Side-chain edits to a nanobody against a DUF1844 domain-containing protein

The starting design was a 113-residue nanobody modelled on a largely helical surface of its target, a DUF1844 domain-containing protein from Actinomycetota. Every structure and outcome described here was computed, and none was measured.

Target sequence: MTDETSNGPANGFDDTQLDDTQLDDTQLDDTQLDEARAELDAARRRLAEVPVEVMVTNHVMGLYELAAIHLGAMPPDLRQAALAIDAVGCLVEGLGERLGPDAATLGEALQSIRLAFVQIKAAHAG

Starting nanobody: QVQLQESGGGLVQAGGSLRLSCAASGNNVGLPRVGWYRQAPGKEREFVAAINLLGRTEYADSVKGRFTISRDNAKNTVYLQMNSLKPEDTAVYYCASLLNTYWGQGTQVTVSS

Modelled complex:
Amino acid sequence: MTDETSNGPANGFDDTQLDDTQLDDTQLDDTQLDEARAELDAARRRLAEVPVEVMVTNHVMGLYELAAIHLGAMPPDLRQAALAIDAVGCLVEGLGERLGPDAATLGEALQSIRLAFVQIKAAHAG
Amino acid sequence: QVQLQESGGGLVQAGGSLRLSCAASGNNVGLPRVGWYRQAPGKEREFVAAINLLGRTEYADSVKGRFTISRDNAKNTVYLQMNSLKPEDTAVYYCASLLNTYWGQGTQVTVSS
């Protein structure tokens, strides 16, 4: 049985190379099992070589994009945008320089989307 | 409320170069990730290149080494430098952002042999 992974939009960088397309019915022989284990081991080694701050900053960018999507909706979804902005804030302010060389850029992005939120909320105030 | 506008398309001979621009307006959030896509007649729209706010890039295999994506955050603009153009690069080029929620109207690129 082939497991289908989600085909949703890319959310930054995706380092996995696994593609479950052709395993389809009954039993794998010992060679196929050995190849699958080797591919999994190679994927784990690649992830271990990526600095964790790179992975964390990728996730922060994903939350930022979710915030921008809700803020840019017509009409703006202020409740959802606020949650996503606050999540970015927790990570950026809580981790600070531990985010590595991108920390300053992420801080500026956070300030900008917070300002956009206030401006959009004021423009849609009833 | 985000509006995207492409520019820079045109007719060019094979081997030539073009630079496309994608300018964003509407709000001050910036463009967290901008992607370029293209669609040739009778074909599905396909990914070309993308860049995020941190400057990290991704390219389709068919354009690696020939196309370069870049961004100017102060101008809210993303650029696609297309070099060594081939007739198979002929398509309407679109920029998209916010998980492909917002798309520009497209700009035609035609590469003659």

Residues are numbered sequentially along each chain, without an antibody numbering scheme. In the binder's first loop, CDR1, Val29 lay against target Ala68 and Ile113, and Pro32 against target Tyr64 and Glu65. In CDR2, Leu53 and Leu54 shared target Met61, while Arg56 formed a salt bridge with target Asp102. In CDR3, Leu98 and Leu99 both rested on target Ile69.

Trial 1. Binder Leu54 to Phe and Leu98 to Phe introduced aromatic rings. Leu54 had touched target Met61, Asp102, Thr105 and Leu106, and Leu98 target Ala68 and Ile69. The variant underperformed the start in silico, leaving it the incumbent, or best design so far. Phe54 added target Thr57, Phe98 traded target Ile69 for Glu65, and the nanobody shifted, perhaps to accommodate the extra bulk.

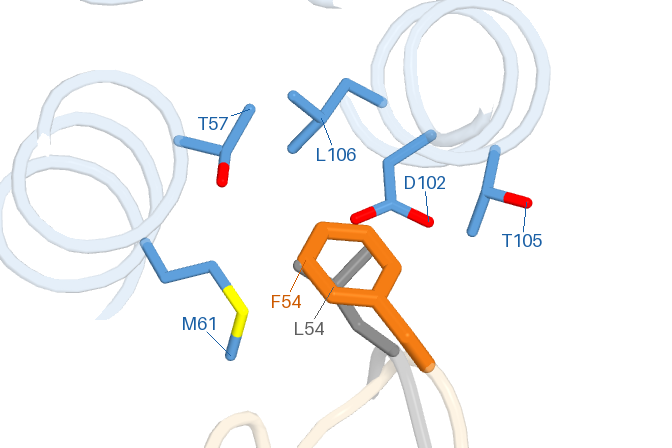
Binder Leu54 to Phe, with the old side chain gray, the new one orange, and target Thr57, Met61, Asp102, Thr105 and Leu106 blue. In every panel, a dashed line is a polar contact in that particular model; only those that persist from model to model count as bonds in the text.

Trial 2. Binder Val34 to Ala was paired with Leu99 to Arg. Val34 had no consistent target contact; Leu99 had touched target Glu65 and Ile69, with a backbone hydrogen bond to the former. This design came out ahead in the prediction and became the incumbent, carrying both edits forward. Arg99 formed a salt bridge with target Glu65, which binder Arg33 now also touched. A positive charge plausibly suited this acidic site better than leucine, though Ala34 may have contributed indirectly.

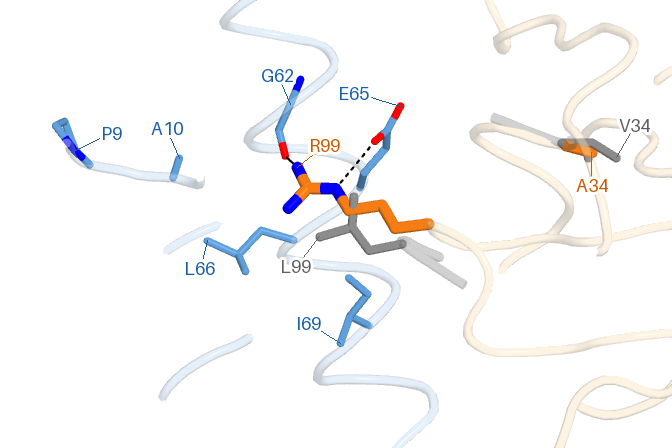
Binder Leu99 to Arg and Val34 to Ala, with target Gly62, Glu65, Leu66 and Ile69.

Trial 3. The binder edits were Pro32 to Leu and Leu53 to Val. Both old residues had touched target Tyr64, and Leu53 also target Met61. By the score, the result was far inferior. The replacements kept those partners, but the pose moved. A larger residue at 32 or a shorter one at 53 may have spoiled the fit around the tyrosine.

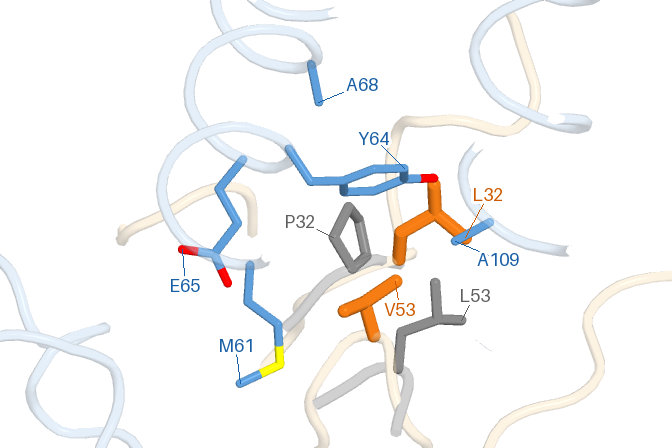
Binder Pro32 to Leu and Leu53 to Val, with target Met61, Tyr64 and Glu65.

Trial 4. Binder Pro32 to Ser and Arg33 to Lys replaced residues resting on target Tyr64 and Glu65, respectively. The prediction put this pair behind the incumbent. Ser32 still met the tyrosine, while Lys33 only grazed the glutamate. A polar hydroxyl may have been a poor neighbour for the aromatic ring, but this trial alone could not separate the edits.

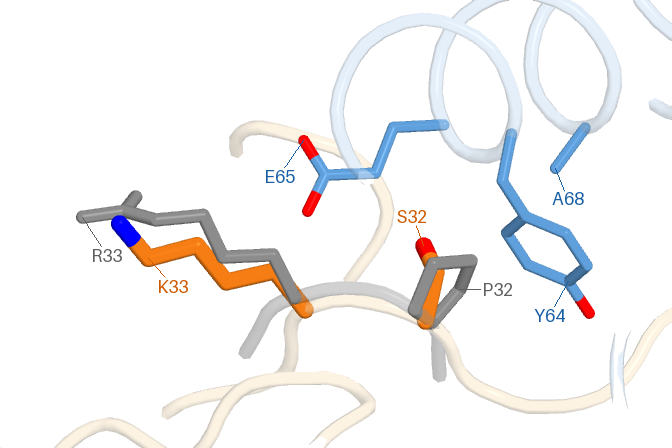
Binder Pro32 to Ser and Arg33 to Lys, with target Tyr64, Glu65 and Ala68.

Trial 5. Binder Asn27 to Gln accompanied Asn28 to Asp. Asn27 had lacked a regular partner, and Asn28 had only brushed target Ala116 and Gln119. The variant ran about level in silico, and the incumbent stayed. Gln27 reached target Ile120, while Asp28 remained marginal, suggesting that this edge of the interface mattered little.

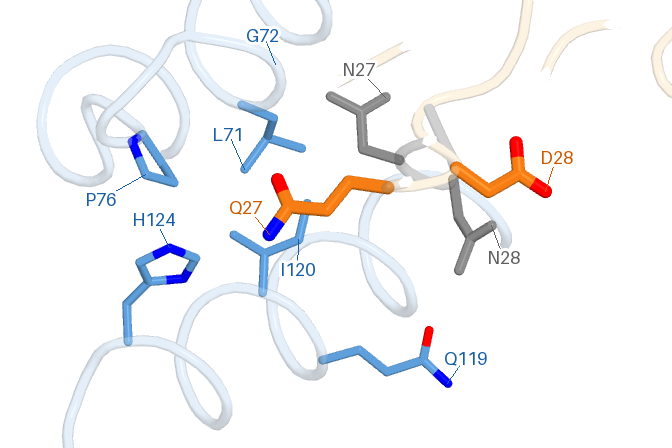
Binder Asn27 to Gln and Asn28 to Asp, with target Leu71, Gln119 and Ile120.

Trial 6. Binder Asn52 to Ile and Leu53 to Phe added hydrophobic bulk to CDR2. Asn52 had skimmed target Met61, and Leu53 had lain against target Met61 and Tyr64. The design fell far behind in the prediction. It could not be placed reliably on the target, so crowding near the methionine was only a possible explanation.

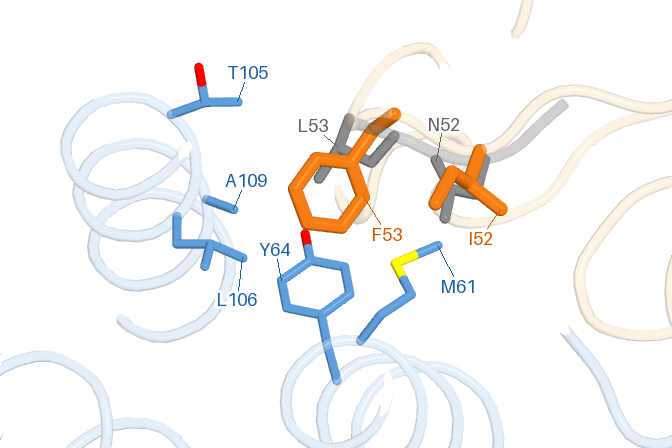
Binder Asn52 to Ile and Leu53 to Phe, with target Met61, Tyr64 and Ala109.

Trial 7. Binder Leu54 to Trp was combined with Leu98 to Phe. Leu54 had sat among target Met61, Asp102, Thr105 and Leu106, while Leu98 had lightly touched target Ala68 and Ile69. This combination underperformed badly in silico. No dependable pose emerged. As in trial 1, rings may have been too large for one or both sites.

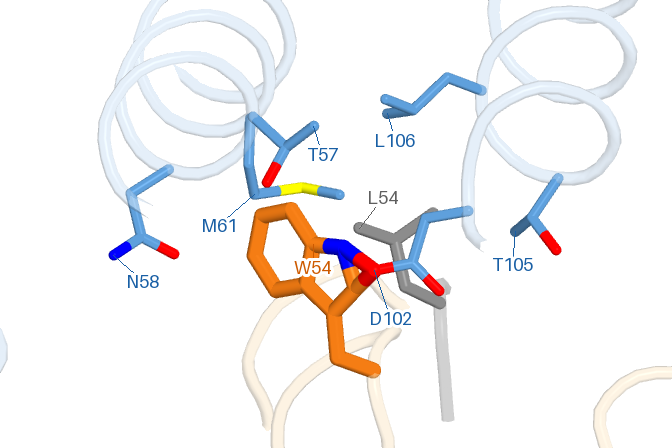
Binder Leu54 to Trp, with target Met61, Asp102, Thr105 and Leu106.

Trial 8. Binder Asn52 to Tyr came with Arg56 to Ala. Asn52 had made glancing contact with target Met61; Arg56 had hydrogen-bonded to target Thr57 and Asn58 and paired with target Asp102. The variant was greatly inferior by the score. Its placement was too uncertain to read contacts from, but alanine cannot form a salt bridge, a plausible cost alongside any crowding by the tyrosine.

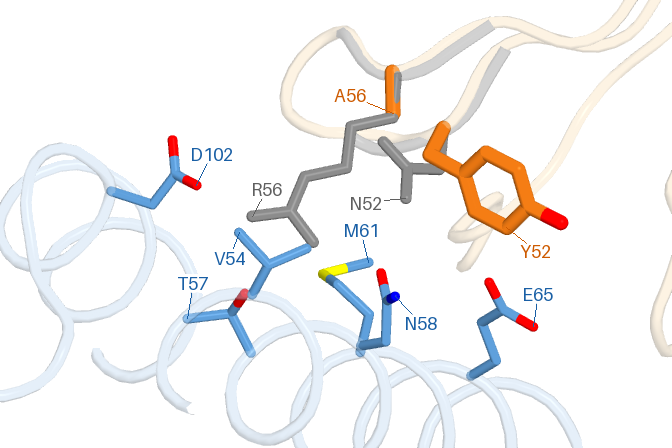
Binder Asn52 to Tyr and Arg56 to Ala, overlaid on the incumbent's pose, with target Thr57, Asn58, Met61 and Asp102.

Trial 9. Binder Leu53 to Gly and Leu54 to Val shortened the side chains sharing target Met61. Leu53 had also reached target Tyr64, and Leu54 target Asp102, Thr105 and Leu106. In the prediction, the pair came out far behind. There was no trustworthy pose; lost hydrophobic surface, or a loop loosened by glycine, might explain the result.

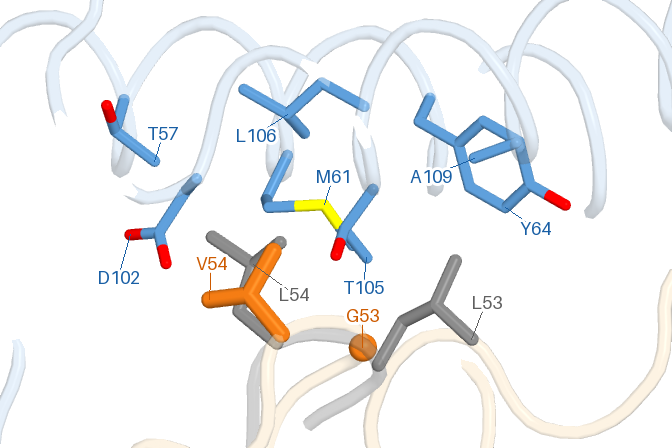
Binder Leu53 to Gly and Leu54 to Val, with target Met61, Tyr64, Thr105 and Leu106.

Trial 10. Binder Leu54 to Ile and Arg99 to Lys preserved each residue's chemical class. Leu54 had occupied the patch around target Met61 and Thr105, and Arg99 had paired with target Glu65. The design underperformed the incumbent in silico. Lys99 kept the salt bridge, while Ile54 lost target Thr105. Shape probably mattered, whether leucine's branching or arginine's broader charged tip.

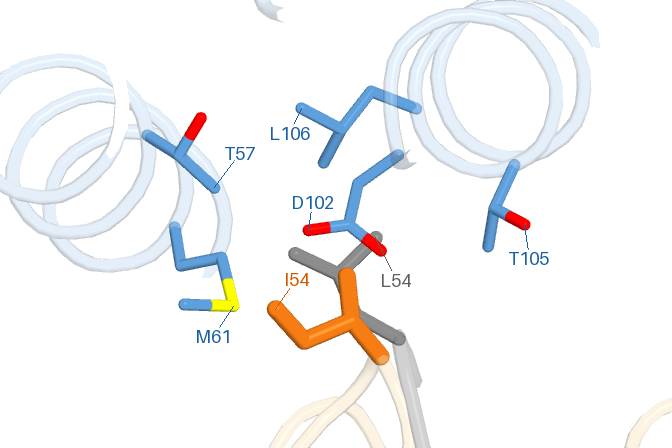
Binder Leu54 to Ile, with target Met61, Asp102, Thr105 and Leu106.

Trial 11. The binder received Pro32 to Val and Arg56 to Tyr. Pro32 had leaned on target Tyr64, and Arg56 had engaged target Thr57, Asn58 and Asp102. The outcome was far inferior by the score. Val32 touched target Tyr64 and Glu65, and Tyr56 offered target Asp102 a hydrogen bond in place of the salt bridge. Losing that charge pair was a likely cost, though the branched valine could have shared the blame.

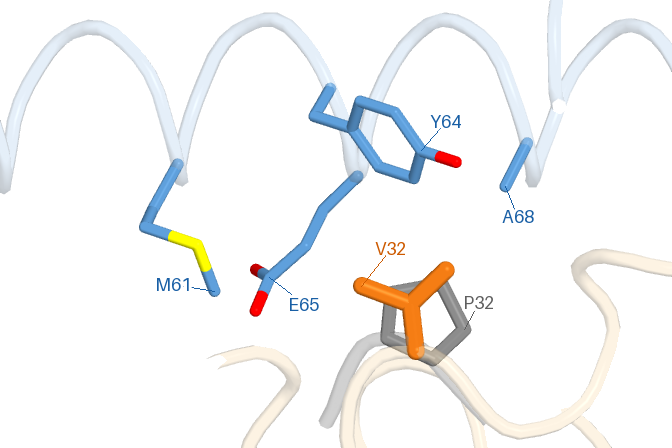
Binder Pro32 to Val, with target Met61, Tyr64, Glu65 and Ala68.

Trial 12. Binder Leu98 to Arg and Tyr102 to Thr altered CDR3. Leu98 had only brushed target Ala68 and Ile69, and Tyr102 target Gly72. The variant came out behind in the prediction. In a shifted pose, Arg98 took over the salt bridge to target Glu65 from binder Arg99, and Thr102 had no lasting contact. The added arginine seemed to compete with its neighbour for the same charge.

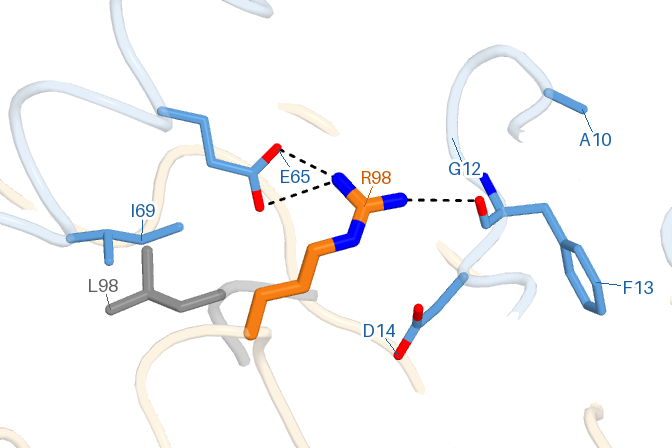
Binder Leu98 to Arg, with the old binder overlaid on the new pose, near target Phe13, Asp14, Glu65 and Ile69.

Trial 13. Binder Arg33 to Ser was tried with Leu98 to Ile. Arg33 had lain against target Glu65, and Leu98 had skimmed target Ala68 and Ile69. In silico, this design underperformed by a wide margin. Ile98 settled on target Ile69, but Ser33 scarcely reached the glutamate. Position 33 may have needed length or positive charge, although the isoleucine's effect was not isolated.

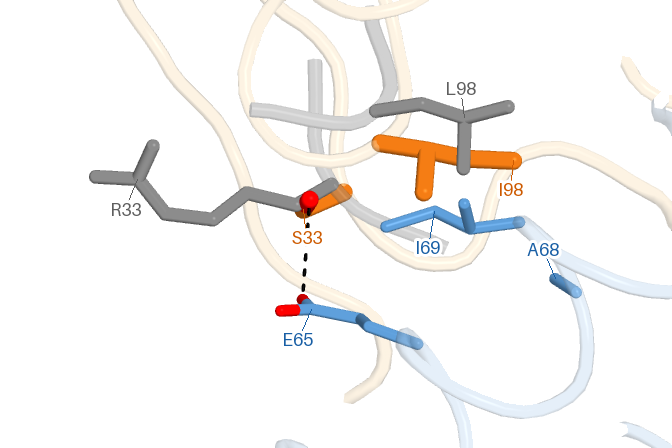
Binder Arg33 to Ser and Leu98 to Ile, with target Glu65, Ala68 and Ile69.

Trial 14. Binder Pro32 to Ala and Arg33 to Lys changed the residues touching target Tyr64 and Glu65, respectively. The variant outperformed the incumbent in silico and replaced it, so both edits were kept. Each new residue retained its predecessor's partner. Binder Val2 gained a backbone hydrogen bond with target Gly72, and binder Val29 exchanged target Leu71 for Tyr64 and Ser112. Binder Arg56 lost its hydrogen bonds to target Thr57 and Asn58, which thus appeared dispensable. Only residue 32 differed from trial 4, so alanine was preferred to serine alongside Lys33, perhaps because a small nonpolar group let CDR1 settle against the target.

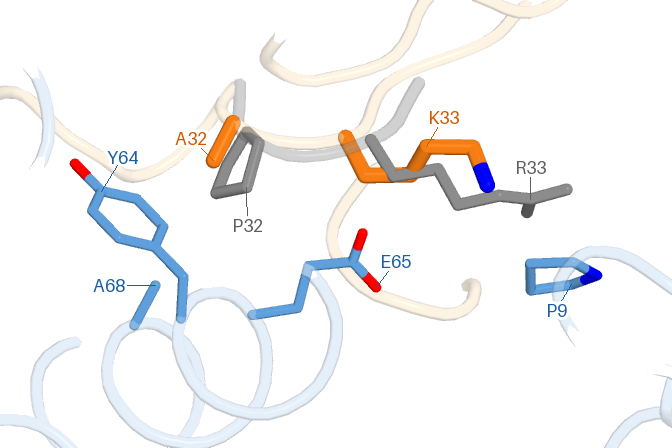
Binder Pro32 to Ala and Arg33 to Lys, with target Tyr64, Glu65 and Ala68.

Trial 15. Binder Leu53 to Tyr was joined by Arg56 to Ser. Leu53 had touched target Met61 and Tyr64, and Arg56 had paired with target Asp102. The design proved far inferior to the new incumbent by the score. Tyr53 added target Thr105 and Ala109, but Ser56 had no stable partner. The wider aromatic contact apparently did not make up for the missing salt bridge, and may itself have fitted poorly.

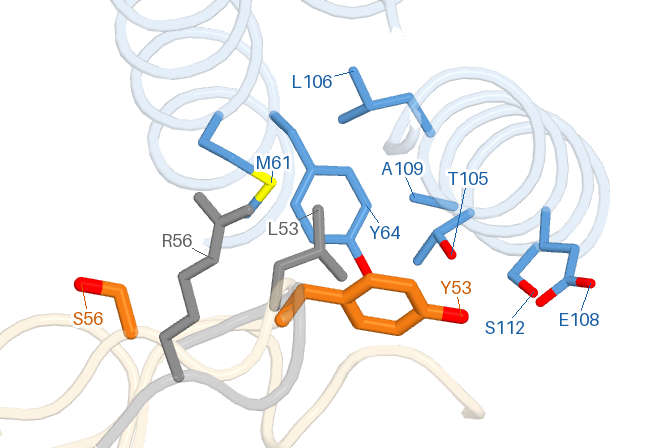
Binder Leu53 to Tyr and Arg56 to Ser, with target Met61, Tyr64, Thr105 and Ala109.

Trial 16. Binder Lys33 to Thr and Leu98 to Gly replaced residues that both met target Glu65, with Leu98 also covering target Ala68 and Ile69. The prediction placed this variant far behind. Both replacements made only faint contact, and binder Val29 came away from target Tyr64, Ser112 and Ile113. The smaller residues probably left the interface underfilled.

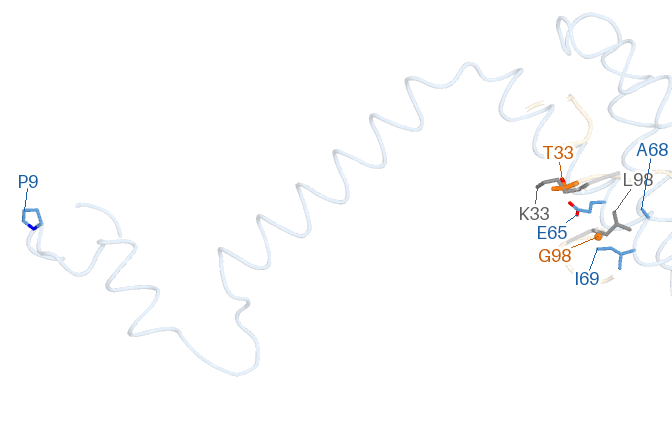
Binder Lys33 to Thr and Leu98 to Gly, with target Glu65, Ala68 and Ile69.

The best design overall came from trial 14 and carried Pro32 to Ala, Arg33 to Lys, Val34 to Ala and Leu99 to Arg. It was far superior to the start by the score, although its interface was predicted with only moderate confidence.

Final nanobody: QVQLQESGGGLVQAGGSLRLSCAASGNNVGLAKAGWYRQAPGKEREFVAAINLLGRTEYADSVKGRFTISRDNAKNTVYLQMNSLKPEDTAVYYCASLRNTYWGQGTQVTVSS

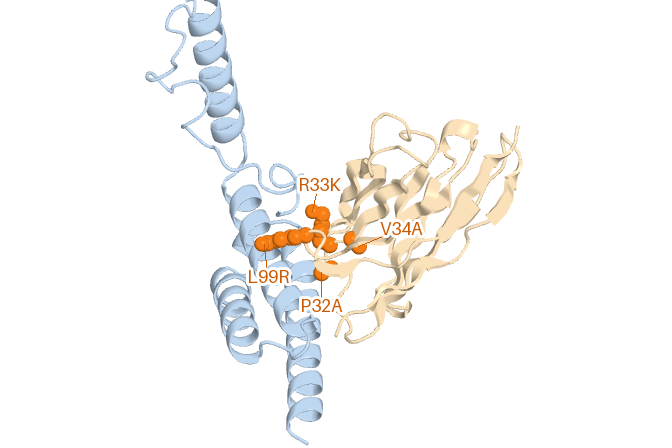
The final complex, with the target pale blue, the binder pale orange and the side chains that differ from the start as orange spheres.

Against this target, the predictions favored long, positively charged side chains at the acidic sites: binder Arg99 and Lys33 at target Glu65, and binder Arg56 at target Asp102. They favored medium-sized aliphatic residues on the hydrophobic surfaces, with binder Leu53 and Leu54 around target Met61 and binder Leu98 over target Ala68 and Ile69. Beside target Tyr64, the small, nonpolar binder Ala32 fared best. Binder Val29 supplied broad packing and binder Tyr102 hydrogen-bonded to the target backbone around Gly72, though neither was tested alone.

Because edits came in pairs, the cautions are inferences. The predictions disfavored designs that swapped binder leucines 53, 54 or 98 for aromatic, smaller or differently branched residues, removed the charge at binder position 56, put a short neutral residue at binder position 33, or set a competing arginine beside binder Arg99.